Mutating a minibinder against bacterial large ribosomal subunit protein bL21

Sequence of the target, bL21: MFAVIQTGGKQYKVASGDVIRVEKLAGEAGAEVVLDQVLMVGDKIGVPVVAGASVKATVVAQARGEKIIVFKKRRRQNSRRKNGHRQDLTILRITDISAG

Sequence of the starting minibinder: GEEEEEENDEIILKAFRLLRKAARLAKKGEGSKREFRRILRLLKKELKRLRKENRREFRRIYRRNVKRILKAAGMEDEEEEYIEDE

Co-folded model of the target and the binder:
Amino acid sequence: MFAVIQTGGKQYKVASGDVIRVEKLAGEAGAEVVLDQVLMVGDKIGVPVVAGASVKATVVAQARGEKIIVFKKRRRQNSRRKNGHRQDLTILRITDISAG
Amino acid sequence: GEEEEEENDEIILKAFRLLRKAARLAKKGEGSKREFRRILRLLKKELKRLRKENRREFRRIYRRNVKRILKAAGMEDEEEEYIEDE
Repeated sequence: MFAVIQTGGKQYKVASGDVIRVEKLAGEAGAEVVLDQVLMVGDKIGVPVVAGASVKATVVAQARGEKIIVFKKRRRQNSRRKNGHRQDLTILRITDISAG
Repeated sequence: GEEEEEENDEIILKAFRLLRKAARLAKKGEGSKREFRRILRLLKKELKRLRKENRREFRRIYRRNVKRILKAAGMEDEEEEYIEDE
């Protein structure tokens, strides 16, 4: 059984045991996170969310994300100031998926 | 291998977004029949790109929700176009 969750404005297909990289969430390694923005689970689709559904995950690590390149503004200019956007990421292990 | 499974996950997410968009429009009583047809045809196209096992997994949620969407949109007469008989 898989679910689709939304966090940080992005959507992720997840199953128990999966490891995903999401937009930064609070928590130290080992902390439990409950993701209540479940858009799909089992045979249910949420509009906006599936009521009563949740996904539990454990924080594996807080990681500094890869640099996101803003193509429209990078014309081979060399600047020592950050013009790109770096995104911090939280690495989660999916531990439980509840359909409610 | 594993790269193919990641590609199929992206296809599943695309299919899910299309299905949810149609479900949202149907729930709000918004959207034209033309818009529903466009969304459902794209959805059907994406499902054909899935591997056989992933397609089976998605089929139950697809059939149930497309039936609901068509009913809400007054398009029950078009069910055979989007849903195969068992």

All structures and binding outcomes here were predicted by computer, and none was measured.

The first candidate carried L13E/F16I, and its predicted affinity was far lower than that of the starting design, which remained the template (the best design so far). In the binder's first helix, Leu13 had rested against target Val4 and Lys13, and Phe16 against target Val4, Leu39 and Met40. The mutant could not be placed reliably on the target. Putting a charge beside this greasy patch and shrinking the ring that covered it could both have hurt, but their effects could not be separated.

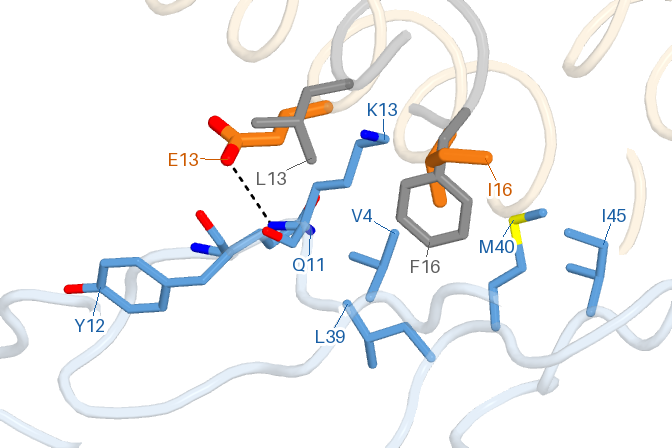
L13E/F16I, with old side chains in gray, new ones in orange and target residues, including Val4, Lys13, Leu39 and Met40, in blue. These views use one predicted model apiece and draw its polar contacts as dashes; the text follows the consensus of the predictions, so the two can differ.

L47V/R64K was predicted to strengthen binding and became the template. Binder position 47, in the second helix, had no stable contact with the target as either leucine or valine. In the third helix, Arg64 had leaned on target Asp43, and Lys64 kept that contact while adding a salt bridge. The new charge pair was a plausible source of the gain, although it was not tested alone. Binder Arg20 meanwhile lost its contact with target Leu39.

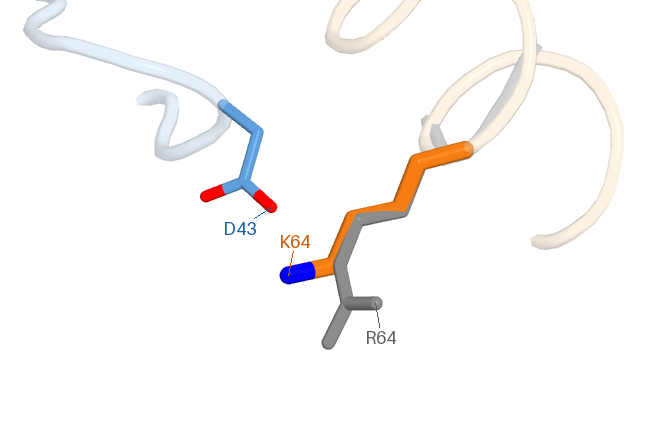
R64K beside target Asp43.

With I61V, predicted affinity increased, and the mutation was carried forward. Like the isoleucine before it, this third-helix valine sat against target Met40, Asp43 and Ile45, while binder Asn65 gained a hydrogen bond to the backbone of target Asp43. One carbon less may have let the helix settle better against the target loop while keeping the contact hydrophobic.

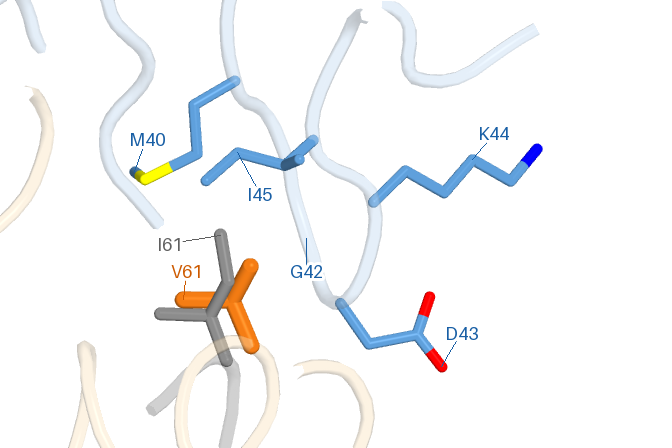
I61V with target Met40 and the loop from Gly42 to Ile45.

R24I left predicted affinity about the same and was not kept. Both side chains reached from the first helix to target Val47, and binder Arg20 picked up a contact with target Pro48. This suggested that Val47 was served about equally by arginine's hydrocarbon stem and by isoleucine, with the charge mattering little.

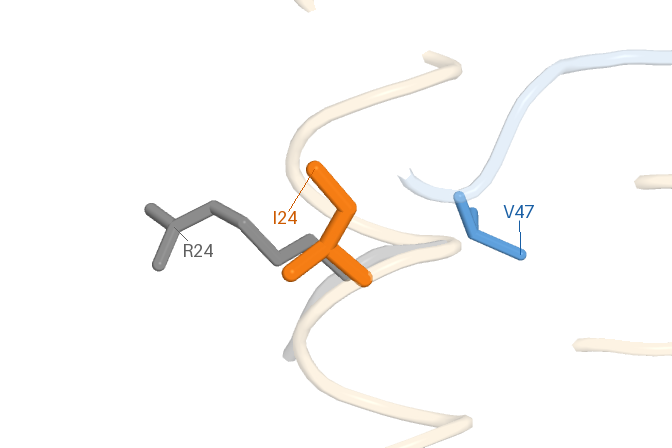
R24I beside target Val47.

The F16E/A23G candidate underperformed the template in silico by a wide margin and was dropped. Binder Phe16 had covered target Val4, Leu39, Met40 and Ile45, whereas binder Ala23 only grazed target Ile45 and Val47. No dependable model of the new complex emerged. Burying a carboxylate among hydrophobic side chains is costly, making F16E the likelier cause, though glycine could also have loosened the first helix.

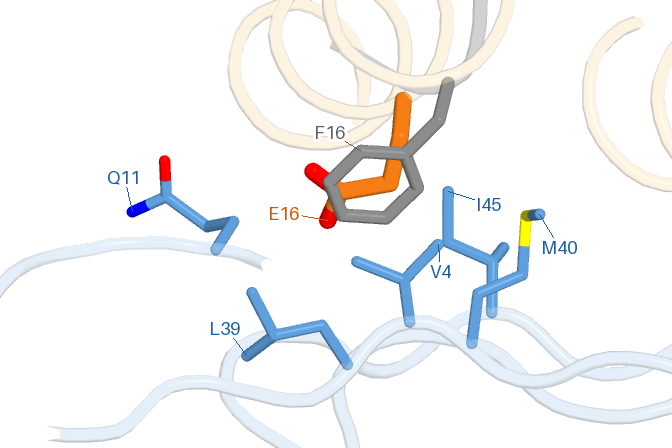
F16E with target Val4, Gln11, Leu39, Met40 and Ile45.

V61E was predicted to weaken binding greatly, so the template kept its valine. The glutamate touched target Gly42 and Asp43 and hydrogen-bonded to the Asp43 backbone, but it gave up valine's contacts with target Met40 and Ile45 and brought its negative charge close to that of Asp43. Binder Phe16 also lost touch with target Ile45. Repulsion and lost hydrophobic packing apparently outweighed the added hydrogen bond.

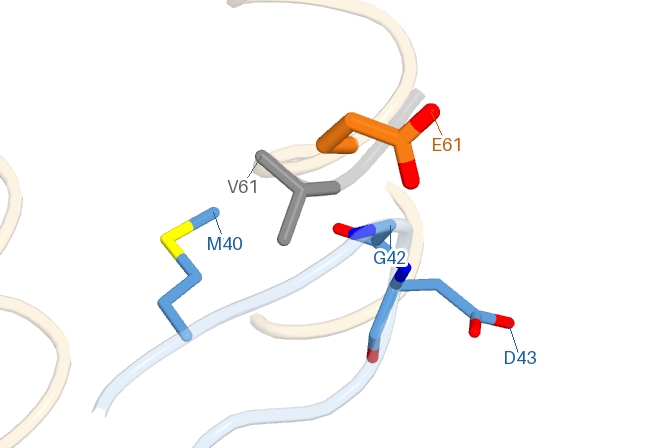
V61E near target Met40, Gly42 and Asp43, with the old binder superimposed on the new pose.

Predicted affinity decreased sharply with L13D, which was discarded. Binder Leu13 had lain against target Val4 and Lys13, and with aspartate there the binder had no credible bound position. An acid might have looked like a natural partner for a lysine, but both candidates with an acid here fared badly. The site seemed to need a nonpolar group against the valine and the lysine's carbon chain.

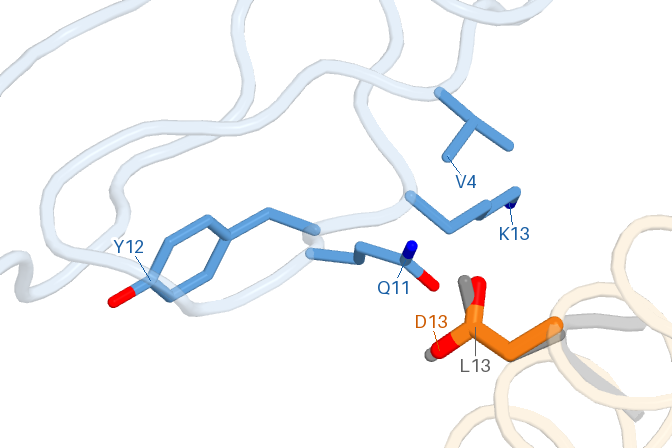
L13D overlaid on the earlier design's pose, with target Val4, Gln11, Tyr12 and Lys13.

D9E/R17S, both in the first helix, gave a much lower predicted affinity, and the template stood. Binder Glu9 preserved the salt bridge that Asp9 had made with target Lys13 and also packed against it. Ser17, much shorter than arginine, lost the hydrogen bond to target Gln11. Binder Leu13 shifted from target Lys13 toward Gln11, and binder Ile12 came off target Phe2. The missing hydrogen bond was a reasonable suspect, but the longer acid might also have disturbed its neighbors.

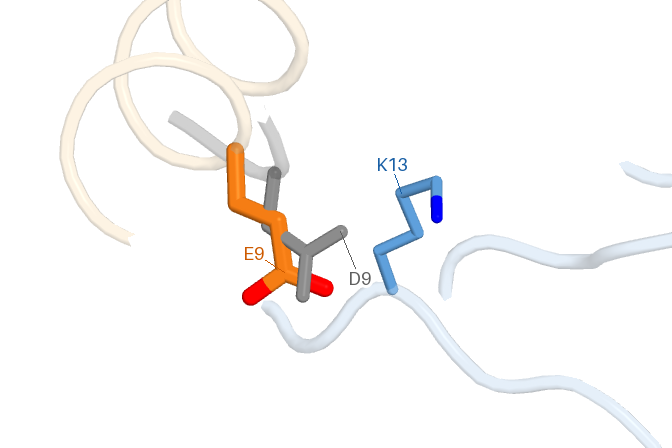
D9E beside target Lys13.

Next came D9W/F16M/K27M/N65D, which heavily underperformed in silico and was set aside. In the template, binder Asp9 had paired with target Lys13, binder Phe16 had filled the hydrophobic patch, and binder Lys27 and Asn65 had hydrogen-bonded to the target backbone at Val47 and Asp43, respectively. The mutant's placement was too uncertain to read contacts from. Methionine lacks the ring's broad face, and Asp65 could have repelled target Asp43, but no single mutation could be blamed.

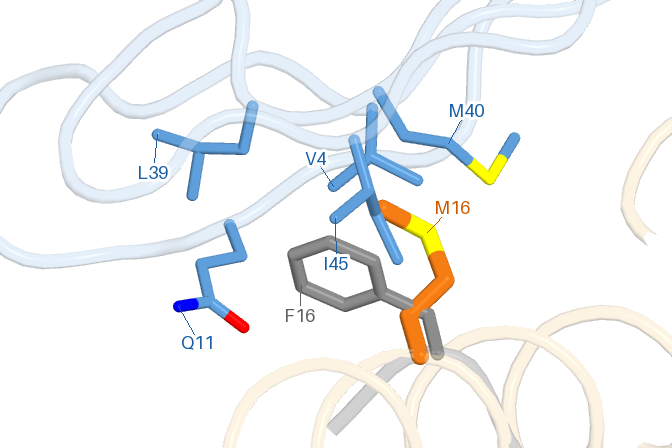
F16M overlaid on the earlier design's pose, with target Val4, Gln11, Leu39, Met40 and Ile45.

For R20H/A23V/R24I/K27E, predicted affinity was higher, and this candidate became the template. These first-helix positions faced the target loop from Ile45 to Pro48. His20 kept arginine's hydrogen bonds to the backbone of target Gly46 and Pro48, and packed against Ile45 and Pro48 where arginine had met Leu39 and Ile45. Val23 made firm contact with target Ile45, which alanine had only brushed, and Ile24 reached target Pro48 as well as Val47. Glu27 stayed against target Val47 without lysine's backbone hydrogen bond. Elsewhere, binder Asn65 lost its bond to target Asp43, and binder Leu13 gained contact with target Gln11. Fuller nonpolar coverage of the loop may have explained the gain, which belonged to the set as a whole, since R24I alone had been neutral.

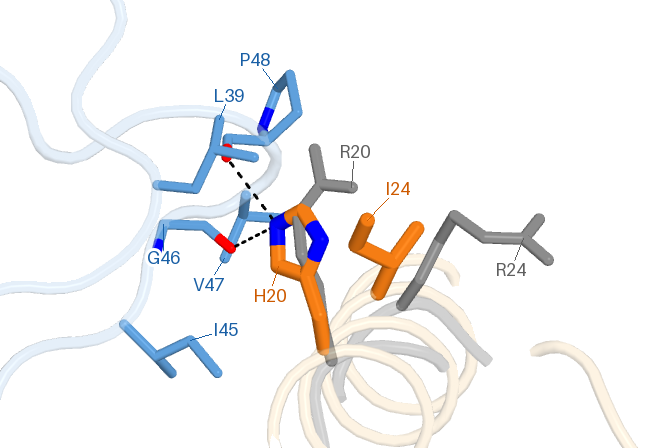
R20H and R24I with target Leu39, Ile45, Gly46, Val47 and Pro48.

D9L/I24P was predicted to weaken binding severely and was not adopted. Binder Leu9 touched target Lys13 but could not form aspartate's salt bridge, while binder Pro24 held on to target Val47 and lost Pro48. Binder Val23 and Glu27 also came away from the target loop, as might be expected if proline had distorted the first helix. New contacts from the third helix, including a salt bridge from Glu57 to target Lys13, evidently did not compensate.

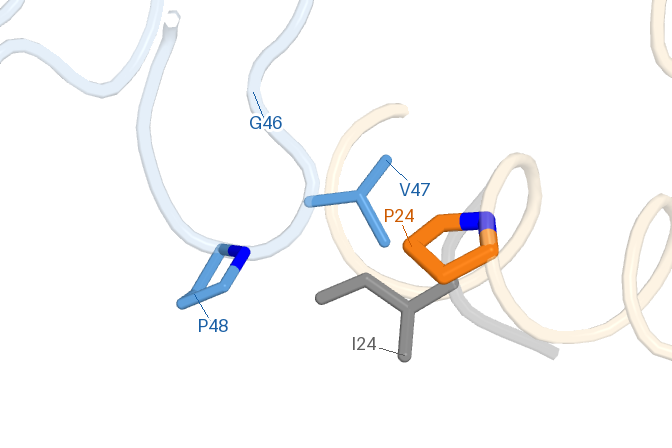
I24P with target Gly46, Val47 and Pro48.

I12T/N65D brought a large decrease in predicted affinity, leaving the template unchanged. Binder Ile12 had nestled against target Phe2 and Lys13, and binder Asn65 against target Ile45. The candidate yielded no trustworthy bound structure. Threonine offered less hydrophobic surface, and aspartate again put a negative charge near target Asp43, so either or both could have been responsible.

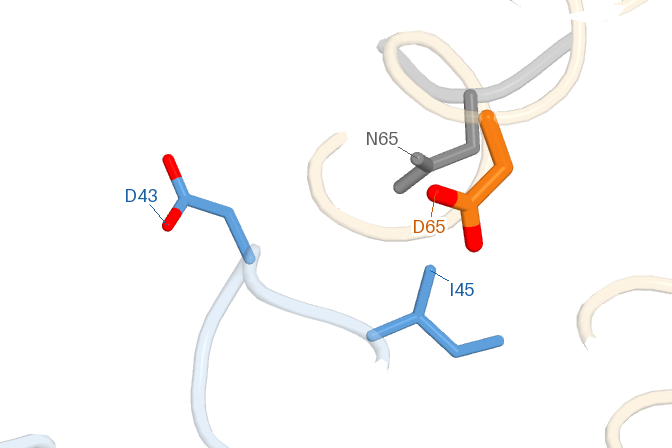
N65D overlaid on the earlier design's pose, with target Asp43 and Ile45.

The D9N/Y82L candidate outperformed the template in silico and replaced it. Binder Asn9 only skimmed target Lys13, so the salt bridge at this position proved dispensable here. Position 82, in a binder loop, made no lasting target contact before or after. Binder Val61 gained contacts with target Lys44 and Ile45, while binder Asn65 lost its contact with Ile45. These changes did not clearly explain the gain or show which mutation produced it.

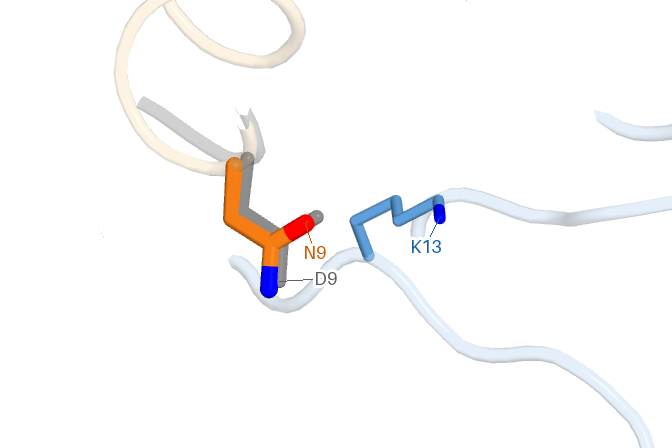
D9N beside target Lys13.

With F58W/R60Q in the third helix, predicted affinity was lower, and neither mutation was kept. Phe58 had spanned target Phe2 and Met40, but the bulkier tryptophan met only Phe2. Arg60 had formed a salt bridge with target Asp43, which the neutral glutamine hardly reached. Either loss could have mattered, despite a new contact between binder Leu13 and target Tyr12.

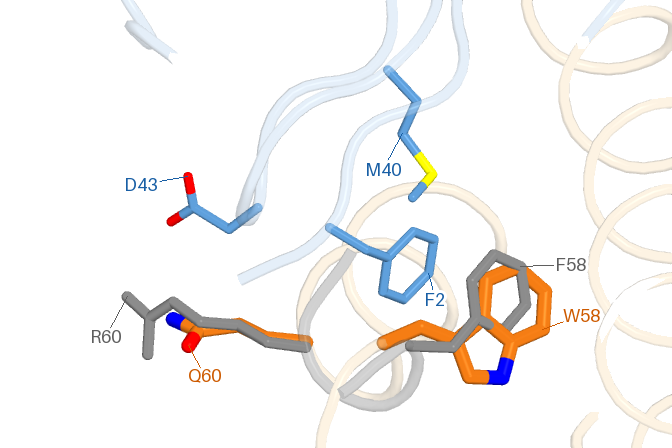
F58W/R60Q with target Phe2, Met40 and Asp43.

L43T decreased predicted affinity and was rejected. Neither side chain at this second-helix position engaged the target consistently, yet the interface shifted. Binder Val61 lost target Lys44 and Ile45, while binder Asn9, Leu13 and Asn65 gained contacts with target Lys13, Tyr12 and Ile45, respectively. The effect was presumably indirect, perhaps because a smaller, more polar residue supported the binder's helices less well.

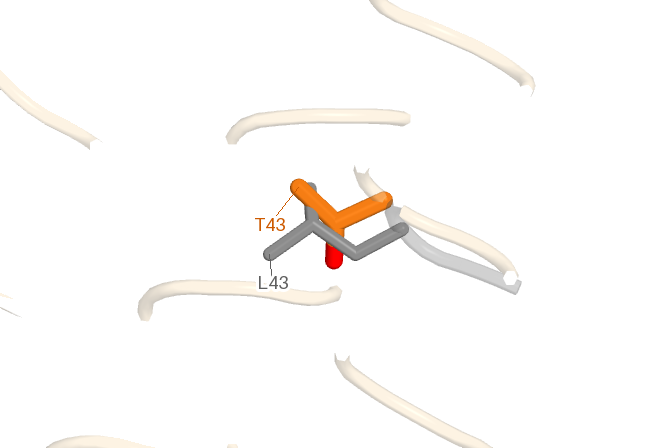
L43T, with no target residue near enough to draw.

K28R/E81G performed about as well as the template in silico and did not replace it. Position 28 in the binder's first helix and position 81 in a binder loop had no persistent target contact in either form. A new contact between binder Asn9 and target Lys13 made no evident difference.

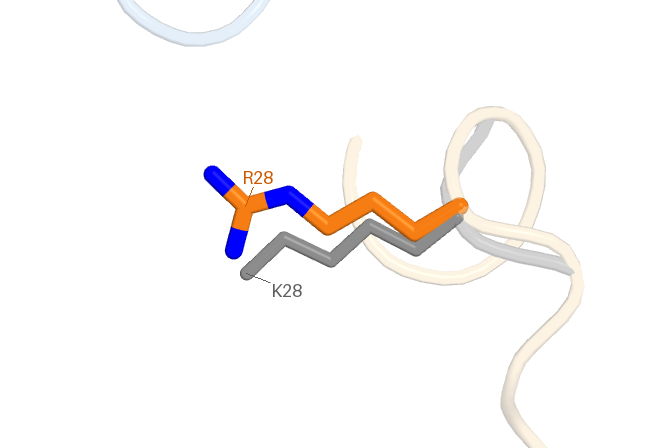
K28R, with no target residue within drawing range.

The best design overall was therefore the D9N/Y82L candidate, which differed from the start by D9N/R20H/A23V/R24I/K27E/L47V/I61V/R64K/Y82L. Its predicted affinity was far higher than the starting design's, and its interface was modelled with confidence.

Its sequence: GEEEEEENNEIILKAFRLLHKAVILAEKGEGSKREFRRILRLLKKEVKRLRKENRREFRRVYRKNVKRILKAAGMEDEEEELIEDE

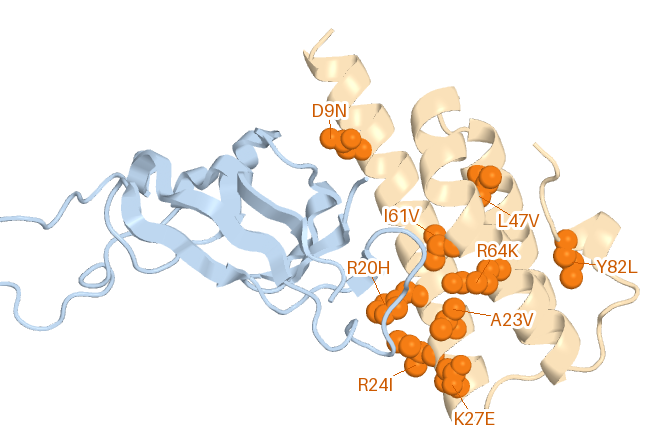
The whole final complex, with the target in pale blue, the binder in pale orange and side chains that differ from the start as orange spheres.

Against this target, the predictions favored a hydrophobic center on the binder's first helix: Ile12 against target Phe2 and Lys13, Leu13 against target Val4 and Lys13, and an aromatic Phe16 over target Val4, Leu39, Met40 and Ile45. Beside them, binder Arg17 supplied a long side chain to hydrogen-bond with target Gln11. Along the target loop from Ile45 to Pro48, the favored arrangement combined nonpolar binder Leu19, Val23 and Ile24 with a backbone hydrogen-bonding partner, His20. On the third helix, the predictions favored Phe58 across target Phe2 and Met40, a compact hydrophobic Val61 against target Met40 and Ile45, and positive Arg60 and Lys64 around target Asp43.

The clearest things to avoid were acids at binder positions 13 and 61, followed by threonine in place of binder Leu43. Candidates that replaced binder Phe16, shortened Ile12 or Arg17, introduced Pro24 or Asp65, or changed Phe58 and Arg60 were also predicted to bind more weakly, although those mutations were only seen in combinations.